Minibinder design against an AraC family regulator

The target is an AraC family transcriptional regulator from Myxacorys almedinensis, possibly just one domain of it.

Target sequence: MKLKMTLTNLLDMFEEFQSQTGSPYRVNGCETFLQLPRQFGSGLIRHWHLRDGLDLYLQTHHLIEEMTVESHNQYSMFGLCYCVSGSVNMLVNPSCSEMIIHPGSCLSVNMTEAYAAGQLPAKQPICLVEIAIAPHMLQTLLQDELSRIC

The starting binder has 93 residues: MKYKYVKLDDDDDDIYIYFDEDGNFILLFPKIELDENEDPEELALEFLENFIGLLQKIEKGNVKSEKVREILENAMKIASILLEFLRERRKKR

The two are predicted to dock like this:
């Protein structure tokens, strides 16, 4: 399965994923939940909106077929991705070498625009934890820290 | 983007760094060991604690490139702010 998307913000991902796969996403409070169609195996993307500009993701997959996700992210962010299990091939920027993400690997990205491609292999459990923070949220947190010091 | 490889010690604890003049960067840490945890917020907390610890270890080392030092300092500042926020959130749970 190959998904290709252009995102103007992080939350566009759920709309794009639903549009291309037919799997609806659901919202319950601060949590968004998307399950892959069962013909592709088991796949689950969970998202927690912790506050404006701060998001936590947990992805758990056990796919029948390889899944490739390509995205052009037209927004700035600082992101962290930790691989709990599985192996993922990833390209974060066309000028960089392809990276292999193994269990225990951490990828940290600070980019004003990203061209990302991830290849999730079939027939192995994959678990990724991701944290995303927007520049405006970083500015807010820094301003609060300065106010406490003064 | 420019590429820099930084070896922390004789183990597989290497860091791969891509960066440019606009402040963009990509850091890959090949291995950070965490305890098993099913709670995603607790896993994120432990991950951030270990991530910051590795950045501090590298900073204490002799980092030759001023640009690399700036990147590591920025990543550590961002991660520290995020860790404090998640710790405060945990206290309310």
């Amino acid at each position: 399965m190959k998904l290709k998307m252009t995102l103007t913000n992080l939350l566009d991902m759920f709309e794009e994923f639903q549009s291309q796969t037919g799997s609806p996403y659901r919202v319950n409070g601060c949590e968004t939940f998307l399950q892959l169609p069962r013909q592709f195996g088991s796949g689950l993307i969970r998202h927690w909106h912790l506050r404006d500009g701060l998001d936590l993701y947990l992805q758990t997959h056990h796919l029948i077929e390889e899944m490739t996700v390509e995205s052009h992210n037209q927004y700035s962010m600082f992101g962290l991705c930790y691989c709990v299990s599985g192996s993922v091939n990833m390209l974060v920027n066309p000028s960089c070498s392809e990276m292999i993400i193994h269990p225990g690997s951490c990828l940290s990205v600070n980019m004003t625009e990203a061209y990302a491609a991830g290849q999730l292999p079939a027939k192995q459990p994959i678990c990724l934890v991701e944290i995303a923070i927007a520049p405006h949220m970083l500015q807010t947190l820094l301003q609060d820290e300065l106010s406490r010091i003064c | 983007m420019k590429y820099k490889y930084v070896k922390l010690d004789d183990d597989d604890d290497d860091i791969y760094i891509y960066f440019d003049e606009d402040g963009n960067f990509i850091l890959l840490f090949p291995k950070i060991e965490l305890d098993e945890n099913e709670d995603p917020e607790e896993l994120a907390l432990e991950f951030l604690e270990n991530f910051i610890g590795l950045l501090q270890k590298i900073e204490k080392g002799n980092v030759k490139s001023e640009k690399v030092r700036e990147i590591l300092e920025n990543a550590m500042k961002i991660a520290s702010i995020l860790l404090e926020f998640l710790r405060e959130r945990r206290k309310k749970r």

The site includes a target strand around C106 to N110, which pairs with the binder's third strand, and a largely nonpolar surface including target L54, F78, L80 and I131, which meets the binder's two helices. Nothing here is measured in a lab: structures and outcomes are all computed. Edits are always to the binder, and each design is compared with the incumbent, the best so far.

1. Problem: Binder M1, at the chain's start, rests on target N93 and C96, and loop residue L34 on target Y82. How would M1A with L34D change the interaction? Solution: It is predicted to weaken it greatly, so the starting design stays. A1 has no steady contact, and D34 only grazes target Y82 and V84. Losing nonpolar bulk at either position could be responsible.

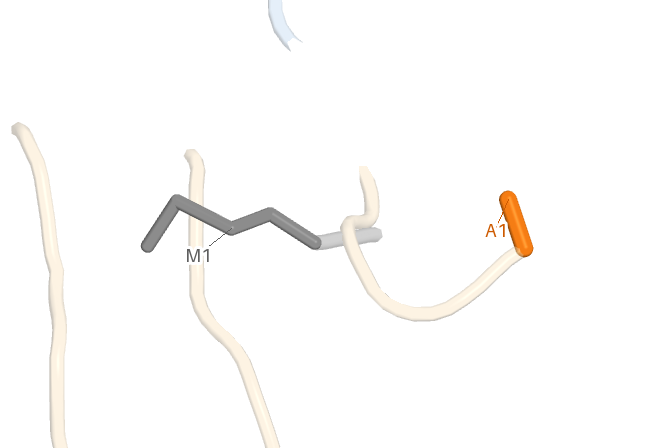
M1A, with the old binder laid onto the new pose and no target residue close enough to draw; close-ups show old side chains gray, new ones orange and target residues blue. Throughout, dashed lines are the polar contacts of just the one model drawn; the discussion ignores those that don't recur across predictions.

2. Problem: Binder loop residue I32 touches target C106 and hydrogen-bonds through its backbone to target Y82 and G104. L86, in the second helix, grazes target L50. Should I expect I32L with L86S to boost binding? Solution: No, a decline is predicted, and the incumbent stays. L32 keeps the bonds but leans on Y82 instead of C106, while S86 makes no steady contact. The smaller, polar serine may leave the helix's edge poorly packed.

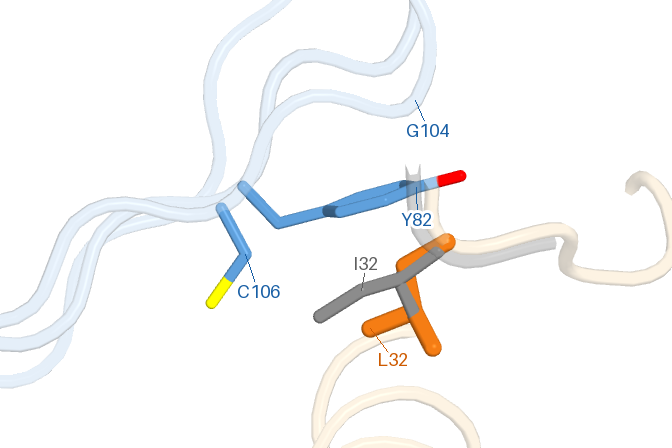
I32L with target Y82, G104 and C106.

3. Problem: Binder M1 lies against target N93 and C96, and E84, in the second helix, sits near the like-charged target E145. Characterise the binding outcome of M1F with E84K. Solution: Improved binding is predicted, and this becomes the incumbent. F1 keeps the old contacts and also reaches target M111, while K84 forms a salt bridge with E145. Broader packing and turning repulsion into attraction are both plausible gains.

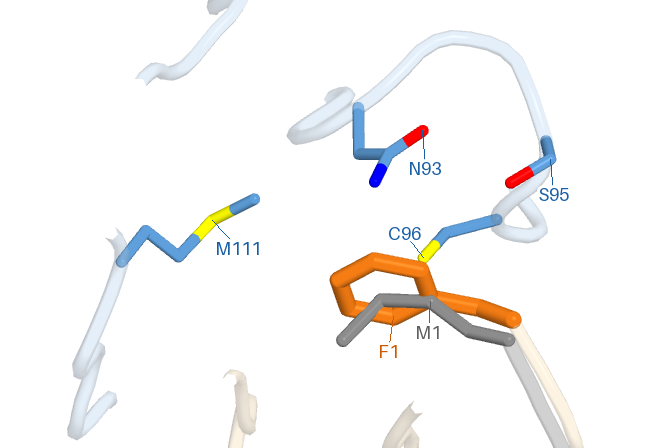
M1F with target N93, S95, C96 and M111.

4. Problem: Binder N24, in the third strand, touches target M111 and hydrogen-bonds to the backbone of target T112. P40, in the first helix, rests on target W48. Is the binder worse after N24T with P40I? Solution: Yes, it is predicted to bind far worse, and both edits are dropped. T24 still meets M111 and T112, and I40 adds target L56 and V129. However, binder F1 and I26 lose M111, suggesting that nearby packing is disturbed.

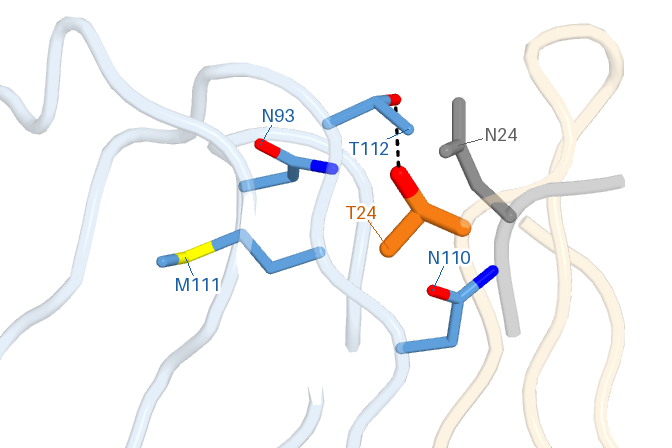
N24T with target N93, N110, M111 and T112.

5. Problem: In the binder's second helix, E88 forms a salt bridge with target R148 while lying near target E145, and R89 brushes target L50. What is E88F with R89N likely to do to binding? Solution: The prediction is that it diminishes it, so the incumbent stands. Neither new residue touches the target steadily. The lost salt bridge may outweigh any relief from repulsion by E145, though shortening R89 could also matter.

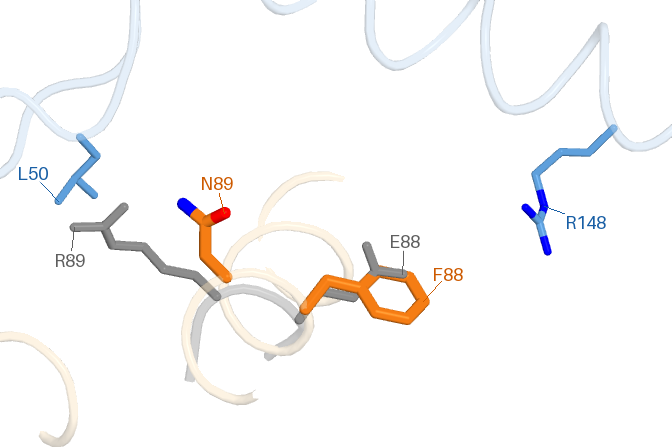
E88F and R89N with target L50 and R148.

6. Problem: Binder A79, in the second helix, has no steady target contact. How would A79G change the interaction? Solution: It is predicted to strengthen it, and the edit is carried forward. G79 makes no steady contact either, but binder E41, F51 and L86 gain target L56, F78 and I131 respectively, while some other contacts lapse. Removing a methyl group may let the helices settle differently, though the contacts give no direct explanation.

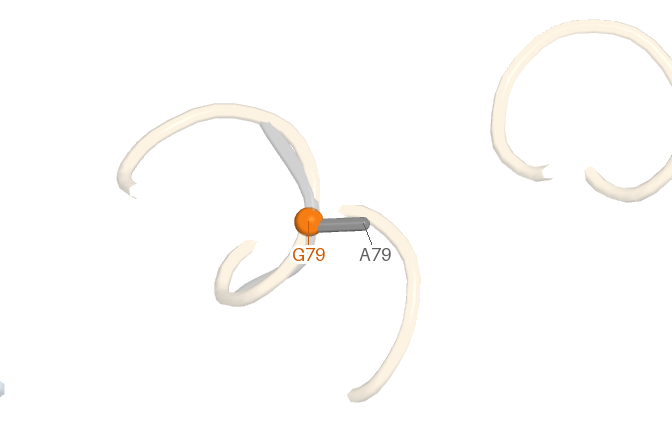
A79G, with no target residue close enough to draw.

7. Problem: Binder P30, in the loop just past the third strand, hydrogen-bonds through its backbone to target S105. Should I expect P30V to boost binding? Solution: No, expect a large decline in predicted binding; the incumbent stays. V30 bonds to and packs against target C106 instead. The pose shifts, and binder F1 and Y18 lose target C96. Valine, which favors extended strands, may pull the pairing out of register.

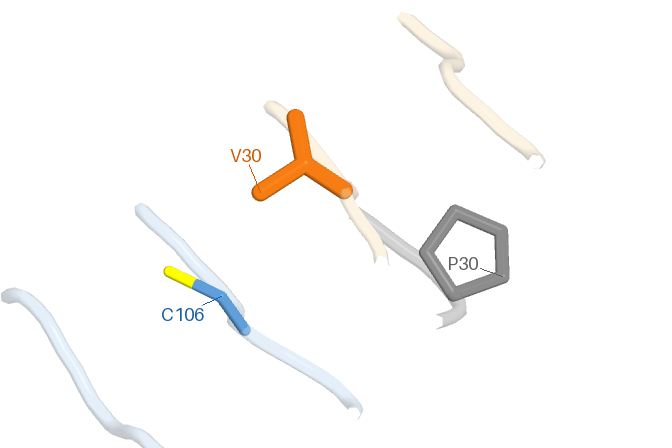
P30V with target C106, the old binder laid onto the new pose.

8. Problem: Binder L28, in the third strand, touches target M99 and L107. Binder I78, in the second helix, touches target F78 and L138. Characterise the binding outcome of L28I with I78L. Solution: Severely impaired binding is predicted, and neither edit is kept. Both residues retain their partners, but binder I26 loses M99 and binder F51 loses F78. These isomers differ only in branching, so close fit may matter at one or both positions.

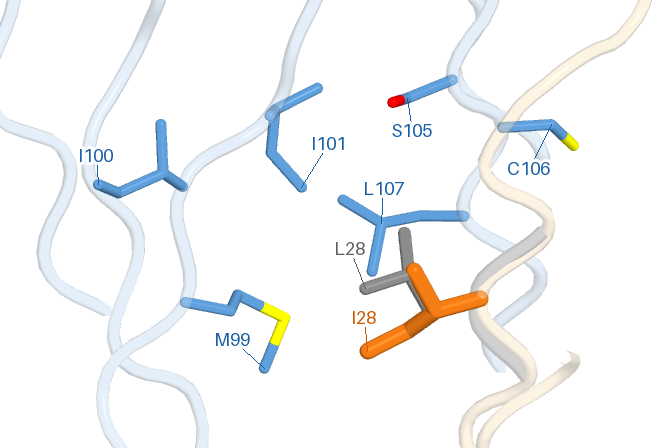
L28I with target M99, I101, C106 and L107.

9. Problem: Binder L27 pairs its backbone with target S108 and packs against it. F47, in the first helix, lies on target L80, Y82 and V129. Is the binder worse after L27R with F47L? Solution: Yes, predicted binding is far worse, and the incumbent stays. No reliable pose emerges, so new contacts cannot be read. A long, charged side chain in the paired strand or a missing ring on the nonpolar surface could each be costly.

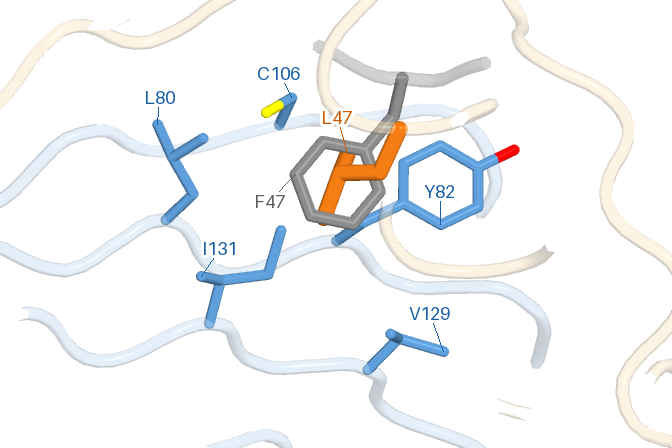
F47L with target L80, Y82, C106, V129 and I131.

10. Problem: Binder I32 touches target C106, with backbone bonds to target Y82 and G104. What is I32M likely to do to binding? Solution: Likely nothing, by the prediction, so I32 stays. M32 preserves the bonds and packs against both Y82 and C106. Backbone bonding probably matters more here than exact side-chain shape, which casts some suspicion on L86S in design 2.

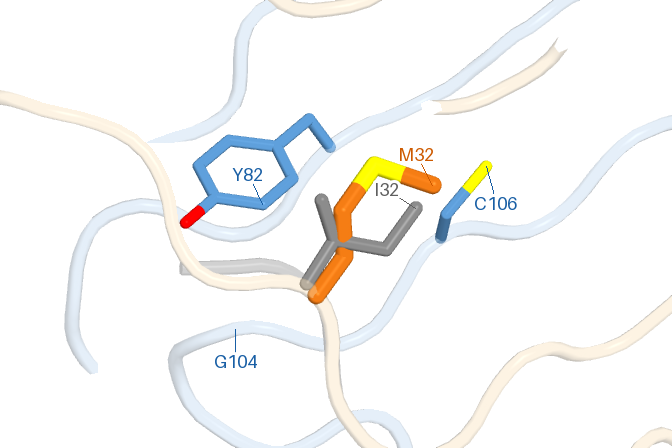
I32M with target Y82, G104 and C106.

11. Problem: Binder F25, in the third strand, touches target F78 and N110 and pairs with the latter's backbone. F85, in the second helix, covers target L50, R51, L54 and L141. How would F25L with F85M change the interaction? Solution: It is predicted to weaken it sharply, and both edits are discarded. The binder's placement becomes uncertain. Smaller, more flexible side chains may fail to fill the space of one or both rings.

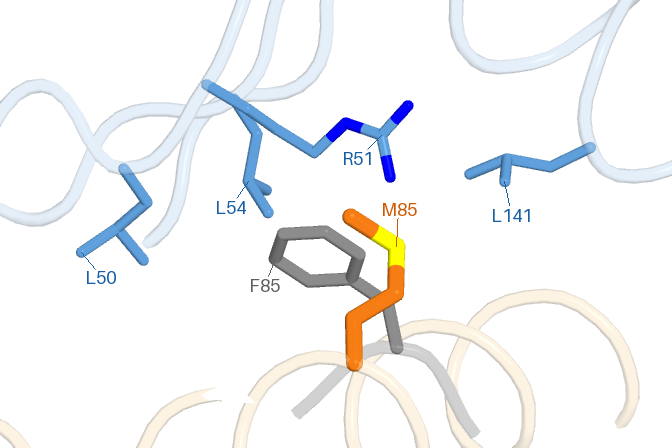
F85M with target L50, R51, L54 and L141.

12. Problem: Binder L28 sits against target M99 and L107, and loop residue K31 skims target G104 and S105. Should I expect L28W with K31T to boost binding? Solution: No, expect predicted binding to decline; the incumbent remains. W28 keeps M99 but trades L107 for target I100 and I101, while T31 only skims G104. Tryptophan may be too bulky for leucine's place, although K31T could contribute.

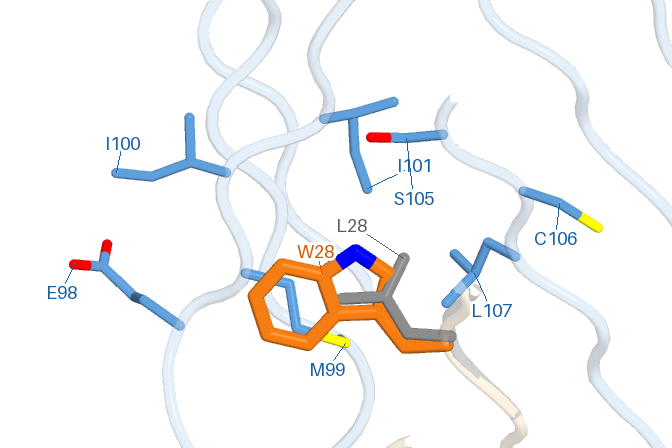
L28W with target M99, I100, I101 and L107.

13. Problem: Binder L27 packs and pairs with target S108, and the backbone of P30 bonds to target S105. Characterise the binding outcome of L27I with P30N. Solution: Essentially unchanged binding is predicted, so neither edit is adopted. I27 loses the packing but keeps the backbone bond, and N30 hydrogen-bonds to S105. Proline therefore seems replaceable, perhaps provided the link to S105 survives, as it does not with valine.

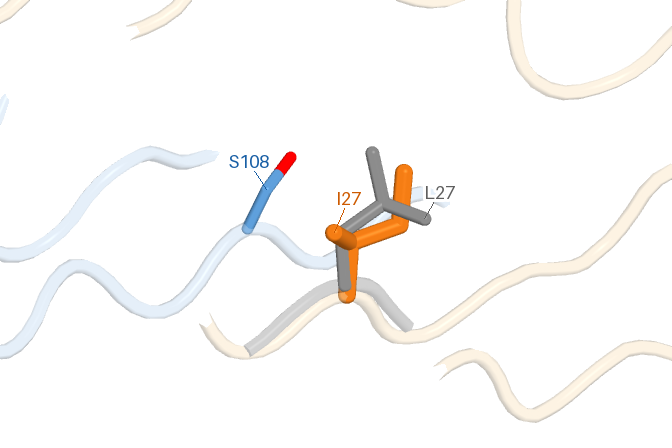
L27I with target S108.

14. Problem: Binder K31 lightly touches target G104 and S105, and L43, in the first helix, rests on target V129. Is the binder worse after K31R with L43A? Solution: Yes, it is predicted to bind much worse, and the incumbent holds. R31 remains peripheral, also brushing target P103, while A43 hardly reaches V129. Since arginine preserves the charge, a gap left by alanine is the likelier cause, though it is not tested alone.

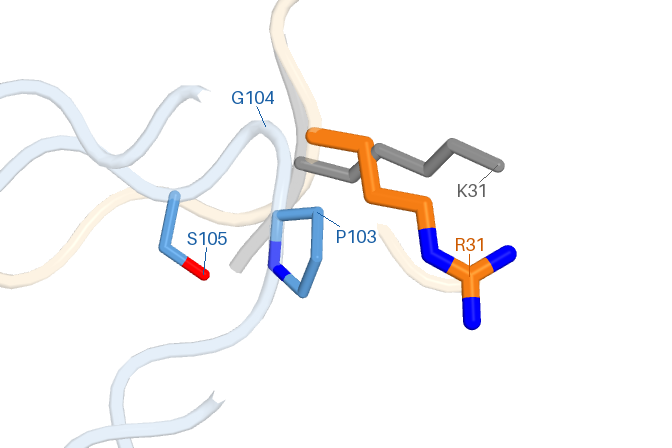
K31R with target P103, G104 and S105.

15. Problem: Binder L28 contacts target M99 and L107, and P30 bonds to target S105. What is L28V with P30L likely to do to binding? Solution: It is predicted to diminish it greatly, so both edits are dropped. No dependable pose is found. Valine may be too short at 28, and leucine at 30 may repeat the trouble seen with another aliphatic side chain in design 7.

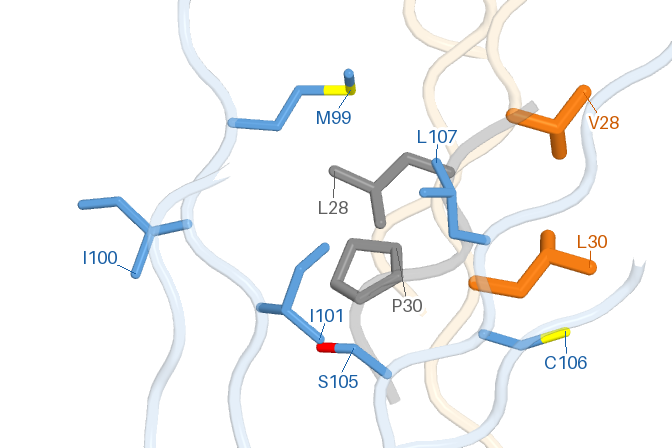
L28V and P30L with target M99, S105, C106 and L107, the variant laid onto the earlier design's pose.

16. Problem: Binder E41, in the first helix, lies against target L56. How would E41K change the interaction? Solution: A large weakening is predicted, and E41 stays. K41 only grazes L56, and binder L48, F51 and I81 lose target L80, F78 and L138 respectively, despite gains elsewhere. Reversing the charge may reposition the helices, but no lost salt bridge to the target explains the drop.

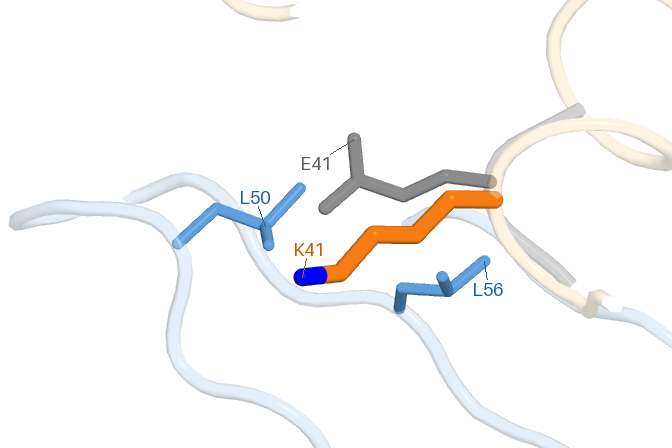
E41K with target L50 and L56.

17. Problem: Binder L27 packs and pairs with target S108. Binder L82, in the second helix, touches target L54, F78 and I133. Should I expect L27I with L82E to boost binding? Solution: Yes, a boost is predicted, giving a new incumbent. I27 keeps the backbone bond. E82 forms a salt bridge with target R51 while still packing on L54 and I133. Since L27I is part of a neutral pair in design 13, the bridge is the likelier source, though neither edit is isolated.

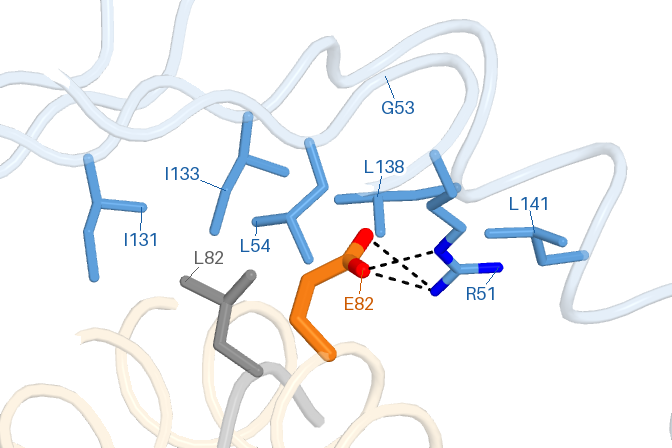
L82E with target R51, L54, I131 and I133.

18. Problem: Binder F25 touches target F78 and pairs with target N110, while L43 rests on target L56 and V129. Characterise the binding outcome of F25W with L43Y. Solution: Impaired binding is predicted, and the incumbent stays. W25 adds target S108 and V109, but Y43 loses L56, and binder F1 loses target N93 and C96. The larger rings may crowd their neighbors out of place.

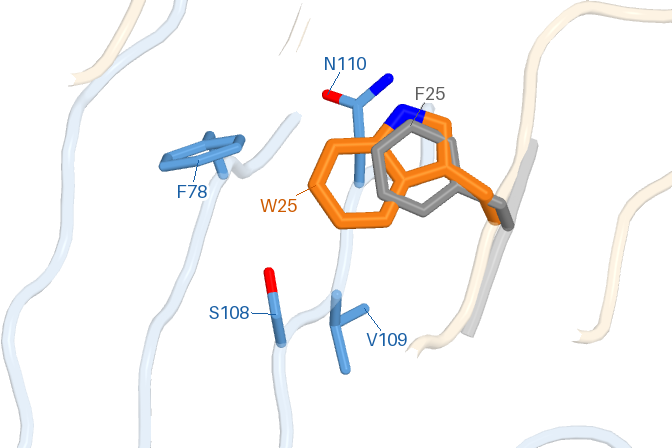
F25W with target F78, S108, V109 and N110.

The overall best is design 17, carrying M1F, L27I, A79G, L82E and E84K. It has a confidently modelled interface and is predicted to bind far better than the start.

Final sequence: FKYKYVKLDDDDDDIYIYFDEDGNFIILFPKIELDENEDPEELALEFLENFIGLLQKIEKGNVKSEKVREILENAMKIGSIELKFLRERRKKR

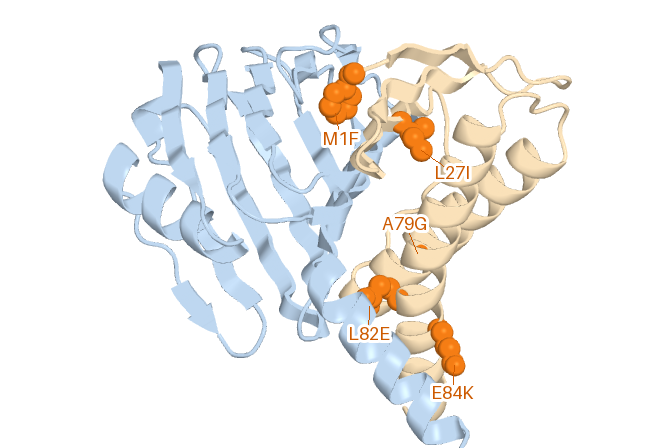
The whole final complex, with the target pale blue, the binder pale orange and side chains that differ from the start as orange spheres.

The predictions favor a binder whose F25, I27 and F29 pair backbone to backbone with target N110, S108 and C106. Binder position 30 should keep its link to target S105, with proline or asparagine, and position 32 accepts isoleucine or methionine beside target Y82.

Around that strand, they favor closely fitted nonpolar side chains: binder F1 by target C96 and M111, L28 on target M99 and L107, L43 on target V129, F25 and I78 on target F78, F47 on target L80 and Y82, and F85 on target L54. At the rim, they favor opposite charges, with binder E82 facing target R51, binder K84 facing target E145, and binder E88 retained for target R148. Most of this evidence comes from paired edits, whereas the preference for glycine over alanine at binder position 79 is isolated.

The predictions argue against valine at binder position 30 and lysine at 41. Less directly, they discourage shrinking, enlarging or rebranching the side chains at 25, 28 and 43, or removing the rings at 47 and 85, even when a replacement reaches more of the target.